Biochemist: How does our 92-residue minibinder sit on its target, a PqqD family protein from Enterococcus?

Target: MKINEQVIYEKMGNEVYLNIEDDSFVLDNEVSIYIFDLLKVEQTPEGIKQLVREKFPSTEEFTDEEKEEYIDEFLFVLQKNHIIH

Starting design: SFKKMDKNLPLRDLTKRQRKKMKKLLKIDRKLLKKWKKKDPKNKENREIVQRLIIFIDIIAYLARNPDISDEKVDKILDDIEEKLKEIIKLQ

A model of the two together, with the target as the first chain:
């Protein structure tokens, strides 16, 4: 999975703004922004999960399963909106 | 989080300074967009600049309508847009 070539994005402050077709979106979370940066090249969901675990070590608040569910949901939403393919 | 930018909400309370800056940047952006749309569409860089100018308009509309964004963050993003517009002006 990889960012769709039709996506235009701009980083402003601590956020990423993106557009595809007539839809515009904002990423305002550092984990989501990191995942978006990883998707500039071809990735697998498991590769993303491993890199996120390495970049953002475990916290007391969330299990590894809860983090992986967040990543899967985020990737699904990106796919649904044609941001990645 | 990941949010679609809603451009159809009513305007939030903006400071007089913020409203003036948004009007200025939209005027500059729309003027640039008109000029760059006339350039050769086969050139990839021309198409990319047109798309950037469009997303800046969408961002300004979003900032003007989203009450969850602090005044400080609005001001910072408007400054970033202004700098990026100045860079595009230099490419003319």
């Amino acid at each position: 999975m990889k960012i769709n070539e039709q996506v235009i994005y701009e980083k402003m402050g601590n956020e990423v703004y993106l557009n595809i077709e007539d839809d515009s979106f904002v990423l305002d979370n550092e984990v989501s922004i990191y995942i978006f940066d990883l998707l500039k090249v071809e990735q697998t969901p498991e590769g993303i999960k491993q890199l996120v675990r390495e970049k953002f070590p475990s916290t007391e608040e969330f299990t590894d399963e809860e983090k992986e569910e967040y990543i899967d949901e985020f990737l699904f939403v990106l796919q649904k909106n044609h941001i990645i393919h | 989080s990941f949010k679609k930018m809603d451009k159809n909400l009513p305007l939030r309370d903006l400071t007089k300074r913020q409203r003036k800056k948004m009007k200025k940047l939209l005027k500059i952006d729309r003027k640039l967009l008109k000029k760059w749309k006339k350039k050769d569409p086969k050139n990839k860089e021309n198409r990319e600049i047109v798309q950037r100018l469009i997303i800046f308009i969408d961002i300004i509309a979003y900032l003007a309508r989203n009450p969850d964004i602090s005044d400080e963050k609005v001001d910072k993003i408007l400054d970033d847009i202004e700098e990026k517009l100045k860079e595009i002006i230099k490419l003319q």

Structural biologist: All structures and outcomes here are computed, not measured. The binder's N-terminal loop pairs its backbone with target S24 and V26, while its second and third helices cover the target's strands around M12 and Y17.

Biochemist: Taking that as the running best, what does S1W/K3N/Y62M do?

Structural biologist: In the loop, S1 grazes the target and K3 hydrogen-bonds to the backbone of target V26; Y62, in helix 2, rests on target Y17 and V26. The mutant scores below the start. It has no reliable pose, and the edits' effects cannot be separated.

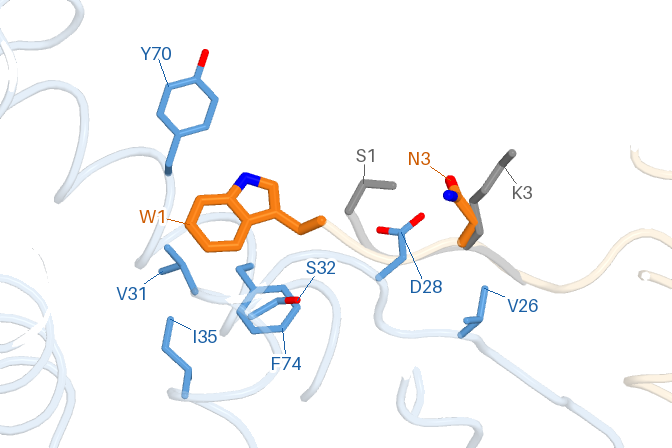
S1W and K3N near target V26, D28 and S32, with old side chains gray, new ones orange and target residues blue. In every panel, a dashed line is a polar contact in that particular model; some don't hold up in repeat predictions, and the text doesn't count them.

Biochemist: And F2P/F56M?

Structural biologist: F2 sits in a hydrophobic pocket of target F25, L27, F74, V77, L78 and I83; F56, in helix 2, meets target E10 and M12. Predicted affinity decreases, and placement becomes uncertain. Proline may fill that pocket poorly.

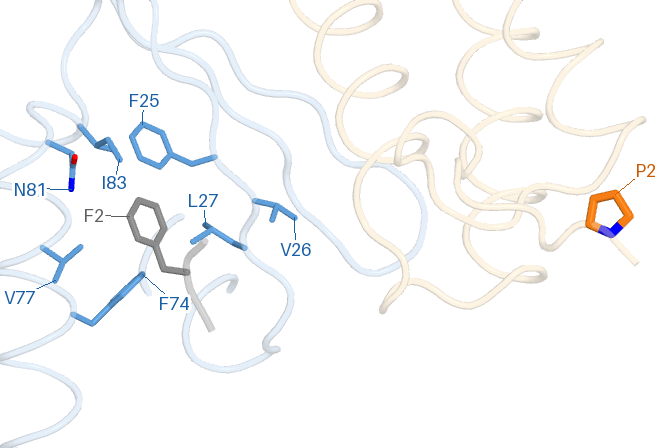
F2P, overlaid on the earlier pose, near target F25, L27 and F74.

Biochemist: What about F2Y/Q51W/F56N?

Structural biologist: Besides both phenylalanines, this replaces Q51, which touches target I8 from helix 2. The predicted effect is negative, with no dependable pose. Added polarity at positions 2 and 56 could be responsible, as could tryptophan's bulk.

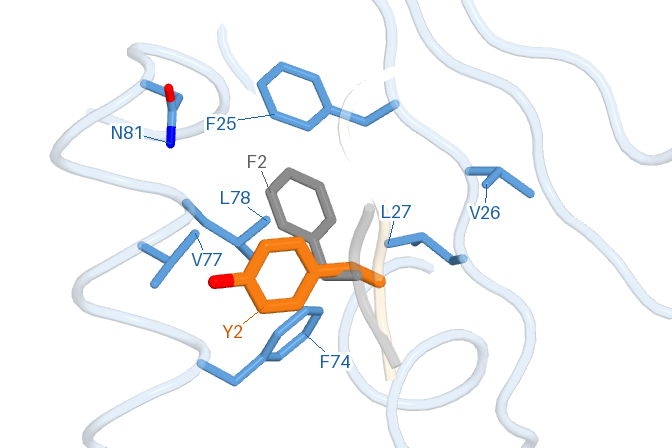
F2Y near target F25, L27 and L78.

Biochemist: And F2Y/M5V/R52Y?

Structural biologist: Beyond F2's pocket, loop residue M5 lies against target Y17 and S24 through V26, and R52 in helix 2 forms a salt bridge with target E10. This underperforms in silico. Its contacts are uncertain, but tyrosine cannot preserve that charge pair.

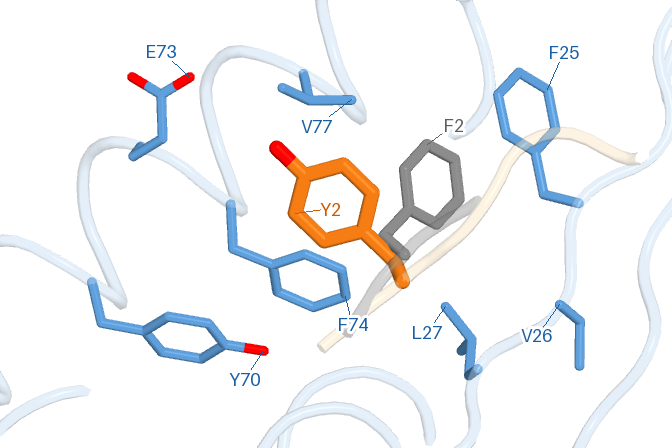
F2Y near target F25, F74 and V77.

Biochemist: What does Q51Y do alone?

Structural biologist: Replacing the glutamine against target I8 is predicted to be neutral. Tyrosine touches the same residue, apparently adding little, so Q51 stays.

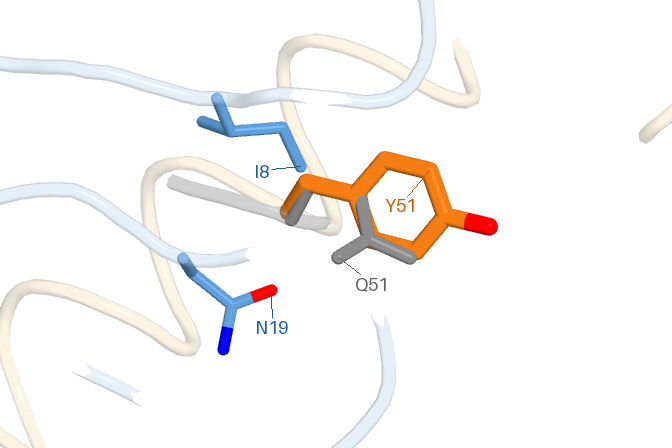
Q51Y near target I8 and N19.

Biochemist: How about K7Q/I55V/K84A?

Structural biologist: Loop residue K7 brushes target D22, and I55 in helix 2 covers target Y17, L18 and N19. K84, in helix 3, pairs with target E10 and touches target M12. Predicted affinity decreases, and no clear pose emerges, perhaps because both a charge pair and some packing are removed.

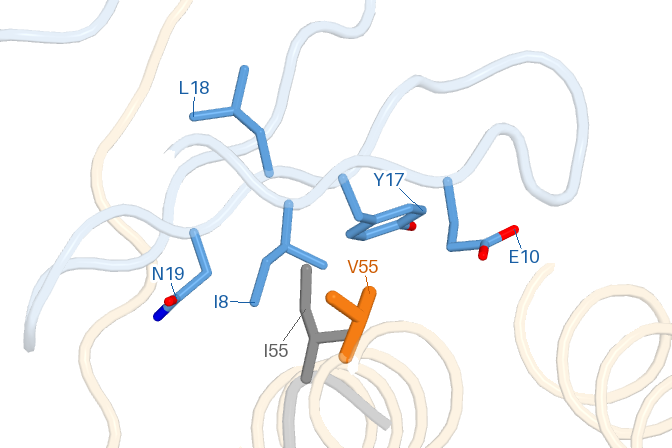
I55V near target Y17, L18 and N19.

Biochemist: And K3R?

Structural biologist: K3 holds target V26 through its backbone. The mutant scores level with the running best and is not kept. Arginine retains that bond, touches target V26 and pairs with target D28, but the cost of shedding water may offset those gains.

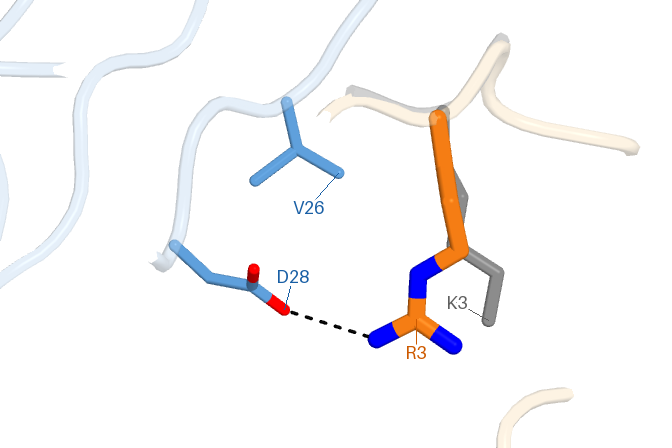
K3R near target V26 and D28.

Biochemist: What happens with M5E?

Structural biologist: M5 nestles against target Y17, F25 and V26, with a backbone bond to target S24. The edit is predicted to be deleterious, leaving the pose unresolved. A carboxylate probably suits this largely nonpolar patch poorly.

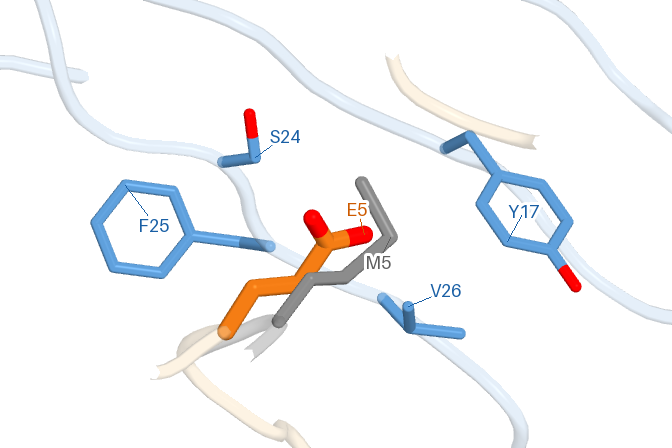
M5E near target Y17, S24, F25 and V26.

Biochemist: And S1Y/F2Y/R52H?

Structural biologist: S1 skims the target, F2 fills the pocket and R52 pairs with target E10. The mutant scores below the running best and lacks a trustworthy pose. Burying a hydroxyl at position 2 may be costly, though none of these mutants isolates F2Y.

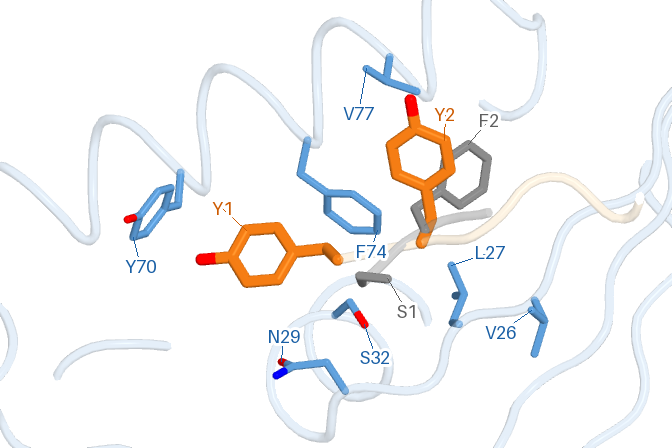
S1Y and F2Y near target L27, S32 and F74.

Biochemist: What about F56L?

Structural biologist: F56 leans on target E10 and M12. Predicted affinity is essentially unchanged, so F56 stays. Leucine only grazes target M12, while binder K84 gains packing against target E10 and binder Y62 loses target V26. The ring itself seems dispensable.

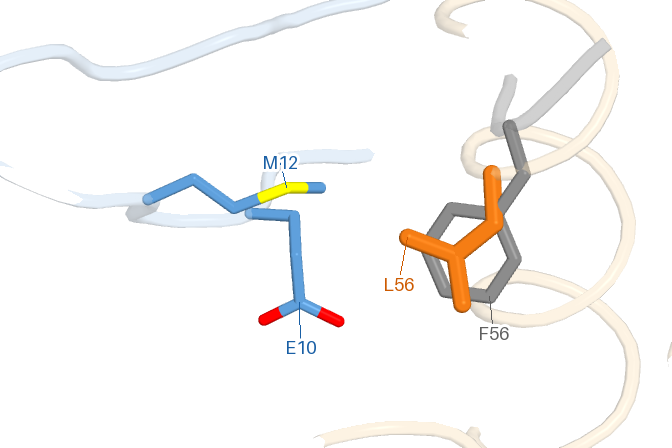
F56L near target E10 and M12.

Biochemist: And K4L/Q51R/L63M?

Structural biologist: Loop residue K4 pairs with target D23 and touches target F25; in helix 2, Q51 meets target I8 and L63 brushes target Y17. The predicted effect is neutral, and nothing is kept. L4 retains only target F25, R51 adds a hydrogen bond to target E5's backbone, and M63 makes no lasting contact. Gains and losses may cancel.

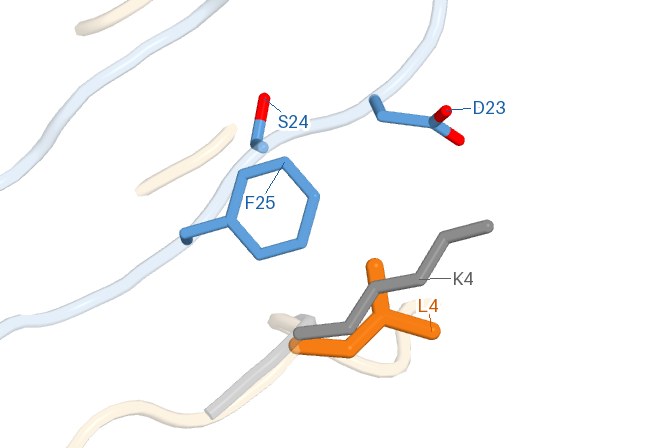
K4L near target D23 and F25.

Biochemist: What does Y62L/I77V do?

Structural biologist: Y62 lies against target Y17 and V26, and I77, in helix 3, against target M12. This scores far above the start and becomes the running best. L62 now touches target S24, while binder V77 skims target M12 and Y17. Binder K7 gains a hydrogen bond to target S24, and binder K84 one to target K11's backbone, although binder M5 loses target Y17. Smaller side chains may let the binder settle better, but neither edit can take sole credit.

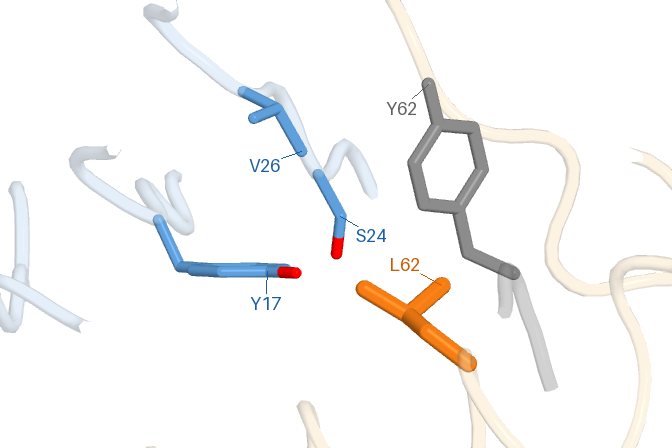
Y62L near target Y17, S24 and V26.

Biochemist: From there, what about K84Q?

Structural biologist: K84 now engages target E10, M12 and the K11 backbone. Predicted affinity decreases sharply, with no reliable pose. Glutamine is shorter and uncharged, so losing the salt bridge is a likely cause.

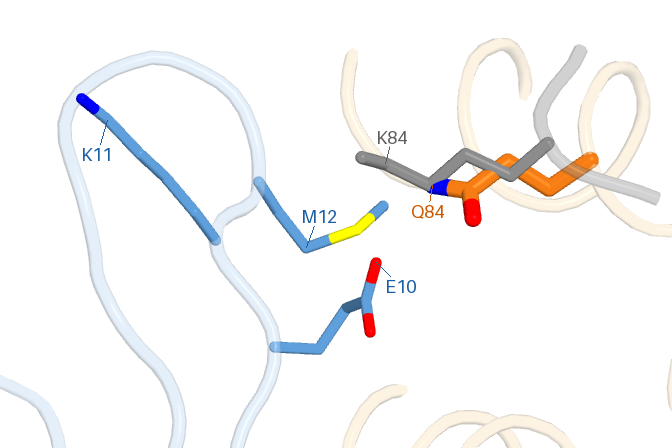
K84Q near target E10, K11 and M12.

Biochemist: And F2M?

Structural biologist: F2 still occupies the pocket around target F25 and L78. The edit is predicted to be beneficial and is carried forward. Methionine keeps target F25, L27, L78 and I83 but loses target F74 and V77. The contacts alone don't explain the gain; a flexible chain may fit more comfortably.

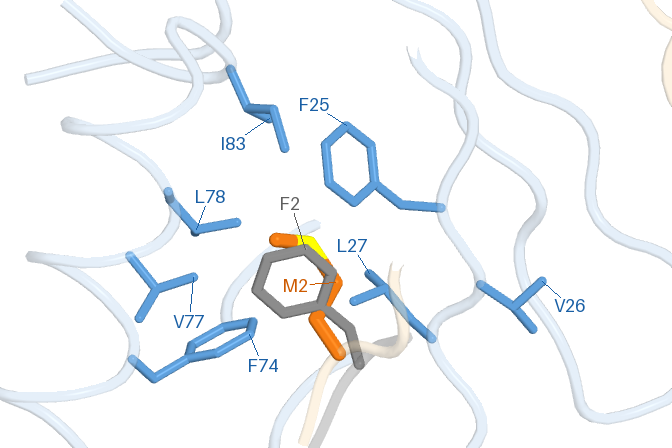
F2M near target F25, L27, L78 and I83.

Biochemist: How does F56K fare?

Structural biologist: F56 covers target E10 and M12. The predicted effect is strongly negative, and the pose is undefined. Since leucine is tolerated in the starting design, this position probably needs a nonpolar side chain despite the nearby glutamate.

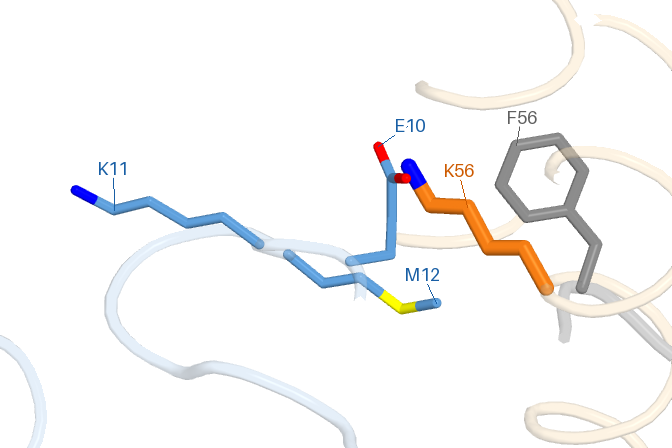
F56K near target E10 and M12.

Biochemist: And K3M/I59L/L62K?

Structural biologist: K3 bonds to target V26 and now pairs with target D28. In helix 2, I59 contacts target M12 and Y17, and L62 target S24. The mutant scores far below the running best, without a credible pose. A lost salt bridge, altered branching or the new charge could each contribute.

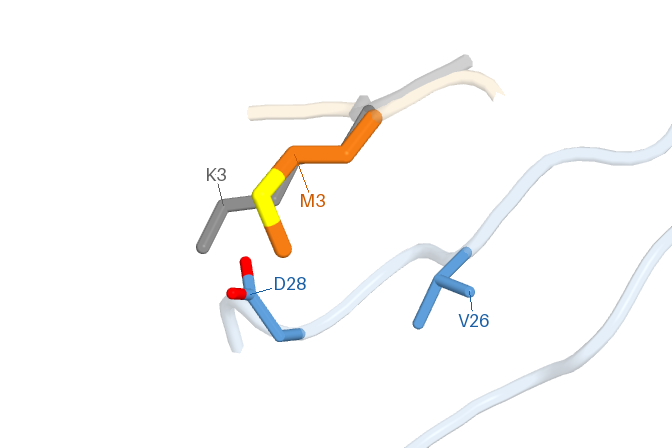
K3M near target V26 and D28.

Biochemist: What about Q51V/R52V/I81V?

Structural biologist: Q51 touches target I8, R52 pairs with target E10, and I81 in helix 3 meets target M12. This underperforms badly in silico, with uncertain placement. Valine removes the charge at 52 and is a poor helix former, either of which may matter.

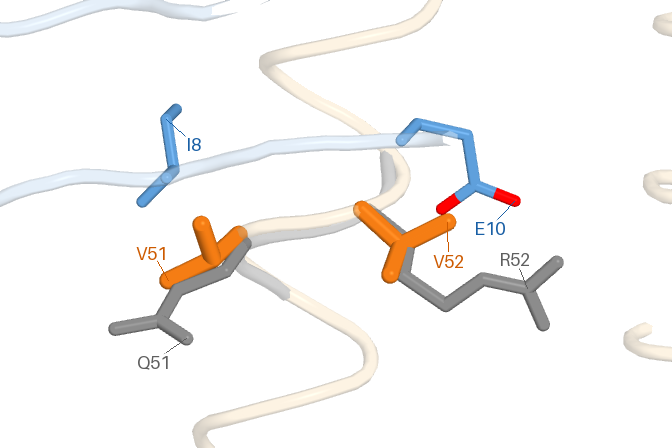
Q51V and R52V, overlaid on the earlier pose, near target I8 and E10.

Biochemist: And M2L/I55L/I59V?

Structural biologist: M2 fills the pocket, I55 now touches target I8, Y9, Y17 and L18, and I59 meets target M12 and Y17. Predicted affinity increases, making this the running best. L2 adds target V77, L55 trades target I8 and Y9 for E10 and N19, and V59 keeps both partners. Elsewhere, binder M5 exchanges target V26 for Y17, binder E48 reaches target I8, and binder K7 releases target S24. Better shape matching is plausible, though no edit is isolated.

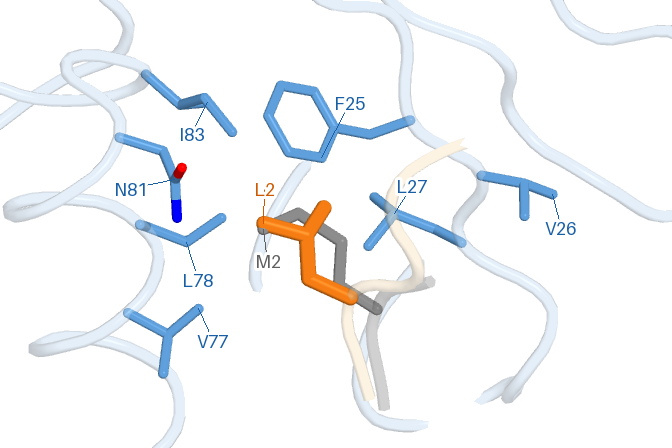
M2L near target F25, L27, V77 and L78.

Biochemist: Which design is best overall?

Structural biologist: That one, which carries F2L/I55L/I59V/Y62L/I77V and scores far above the start, with a confidently predicted interface.

Final design: SLKKMDKNLPLRDLTKRQRKKMKKLLKIDRKLLKKWKKKDPKNKENREIVQRLILFIDVIALLARNPDISDEKVDKVLDDIEEKLKEIIKLQ

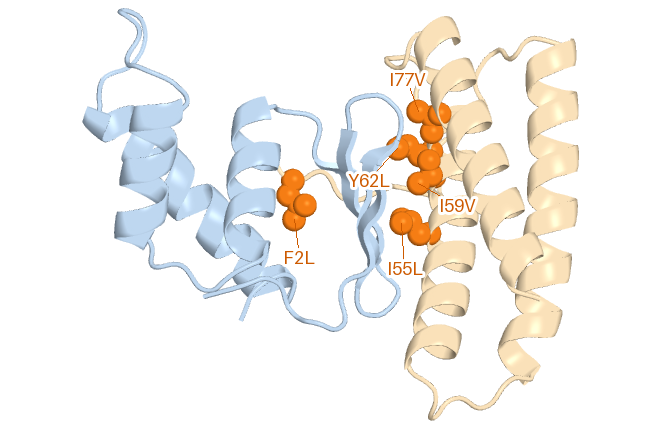
The final complex, with the target pale blue, the binder pale orange and side chains that differ from the start as orange spheres.

Biochemist: So what does this target want from a binder?

Structural biologist: The predictions favor a loop whose backbone pairs with target S24 and V26, with leucine or methionine at binder position 2 in the pocket and methionine at 5. Around target M12 and Y17, they favor nonpolar residues at binder 55, 56, 59, 77 and 81, with less bulk at 62 and 77 taken together. Target E10 is best met by binder K84 and, on weaker evidence, R52.

They disfavor glutamate at binder 5, lysine at 56 and glutamine at 84; proline and tyrosine at 2 are suspect only from combined edits. Extra contacts at 3 or 51 bring no clear predicted gain, so fit appears to matter more than simply touching more of the target.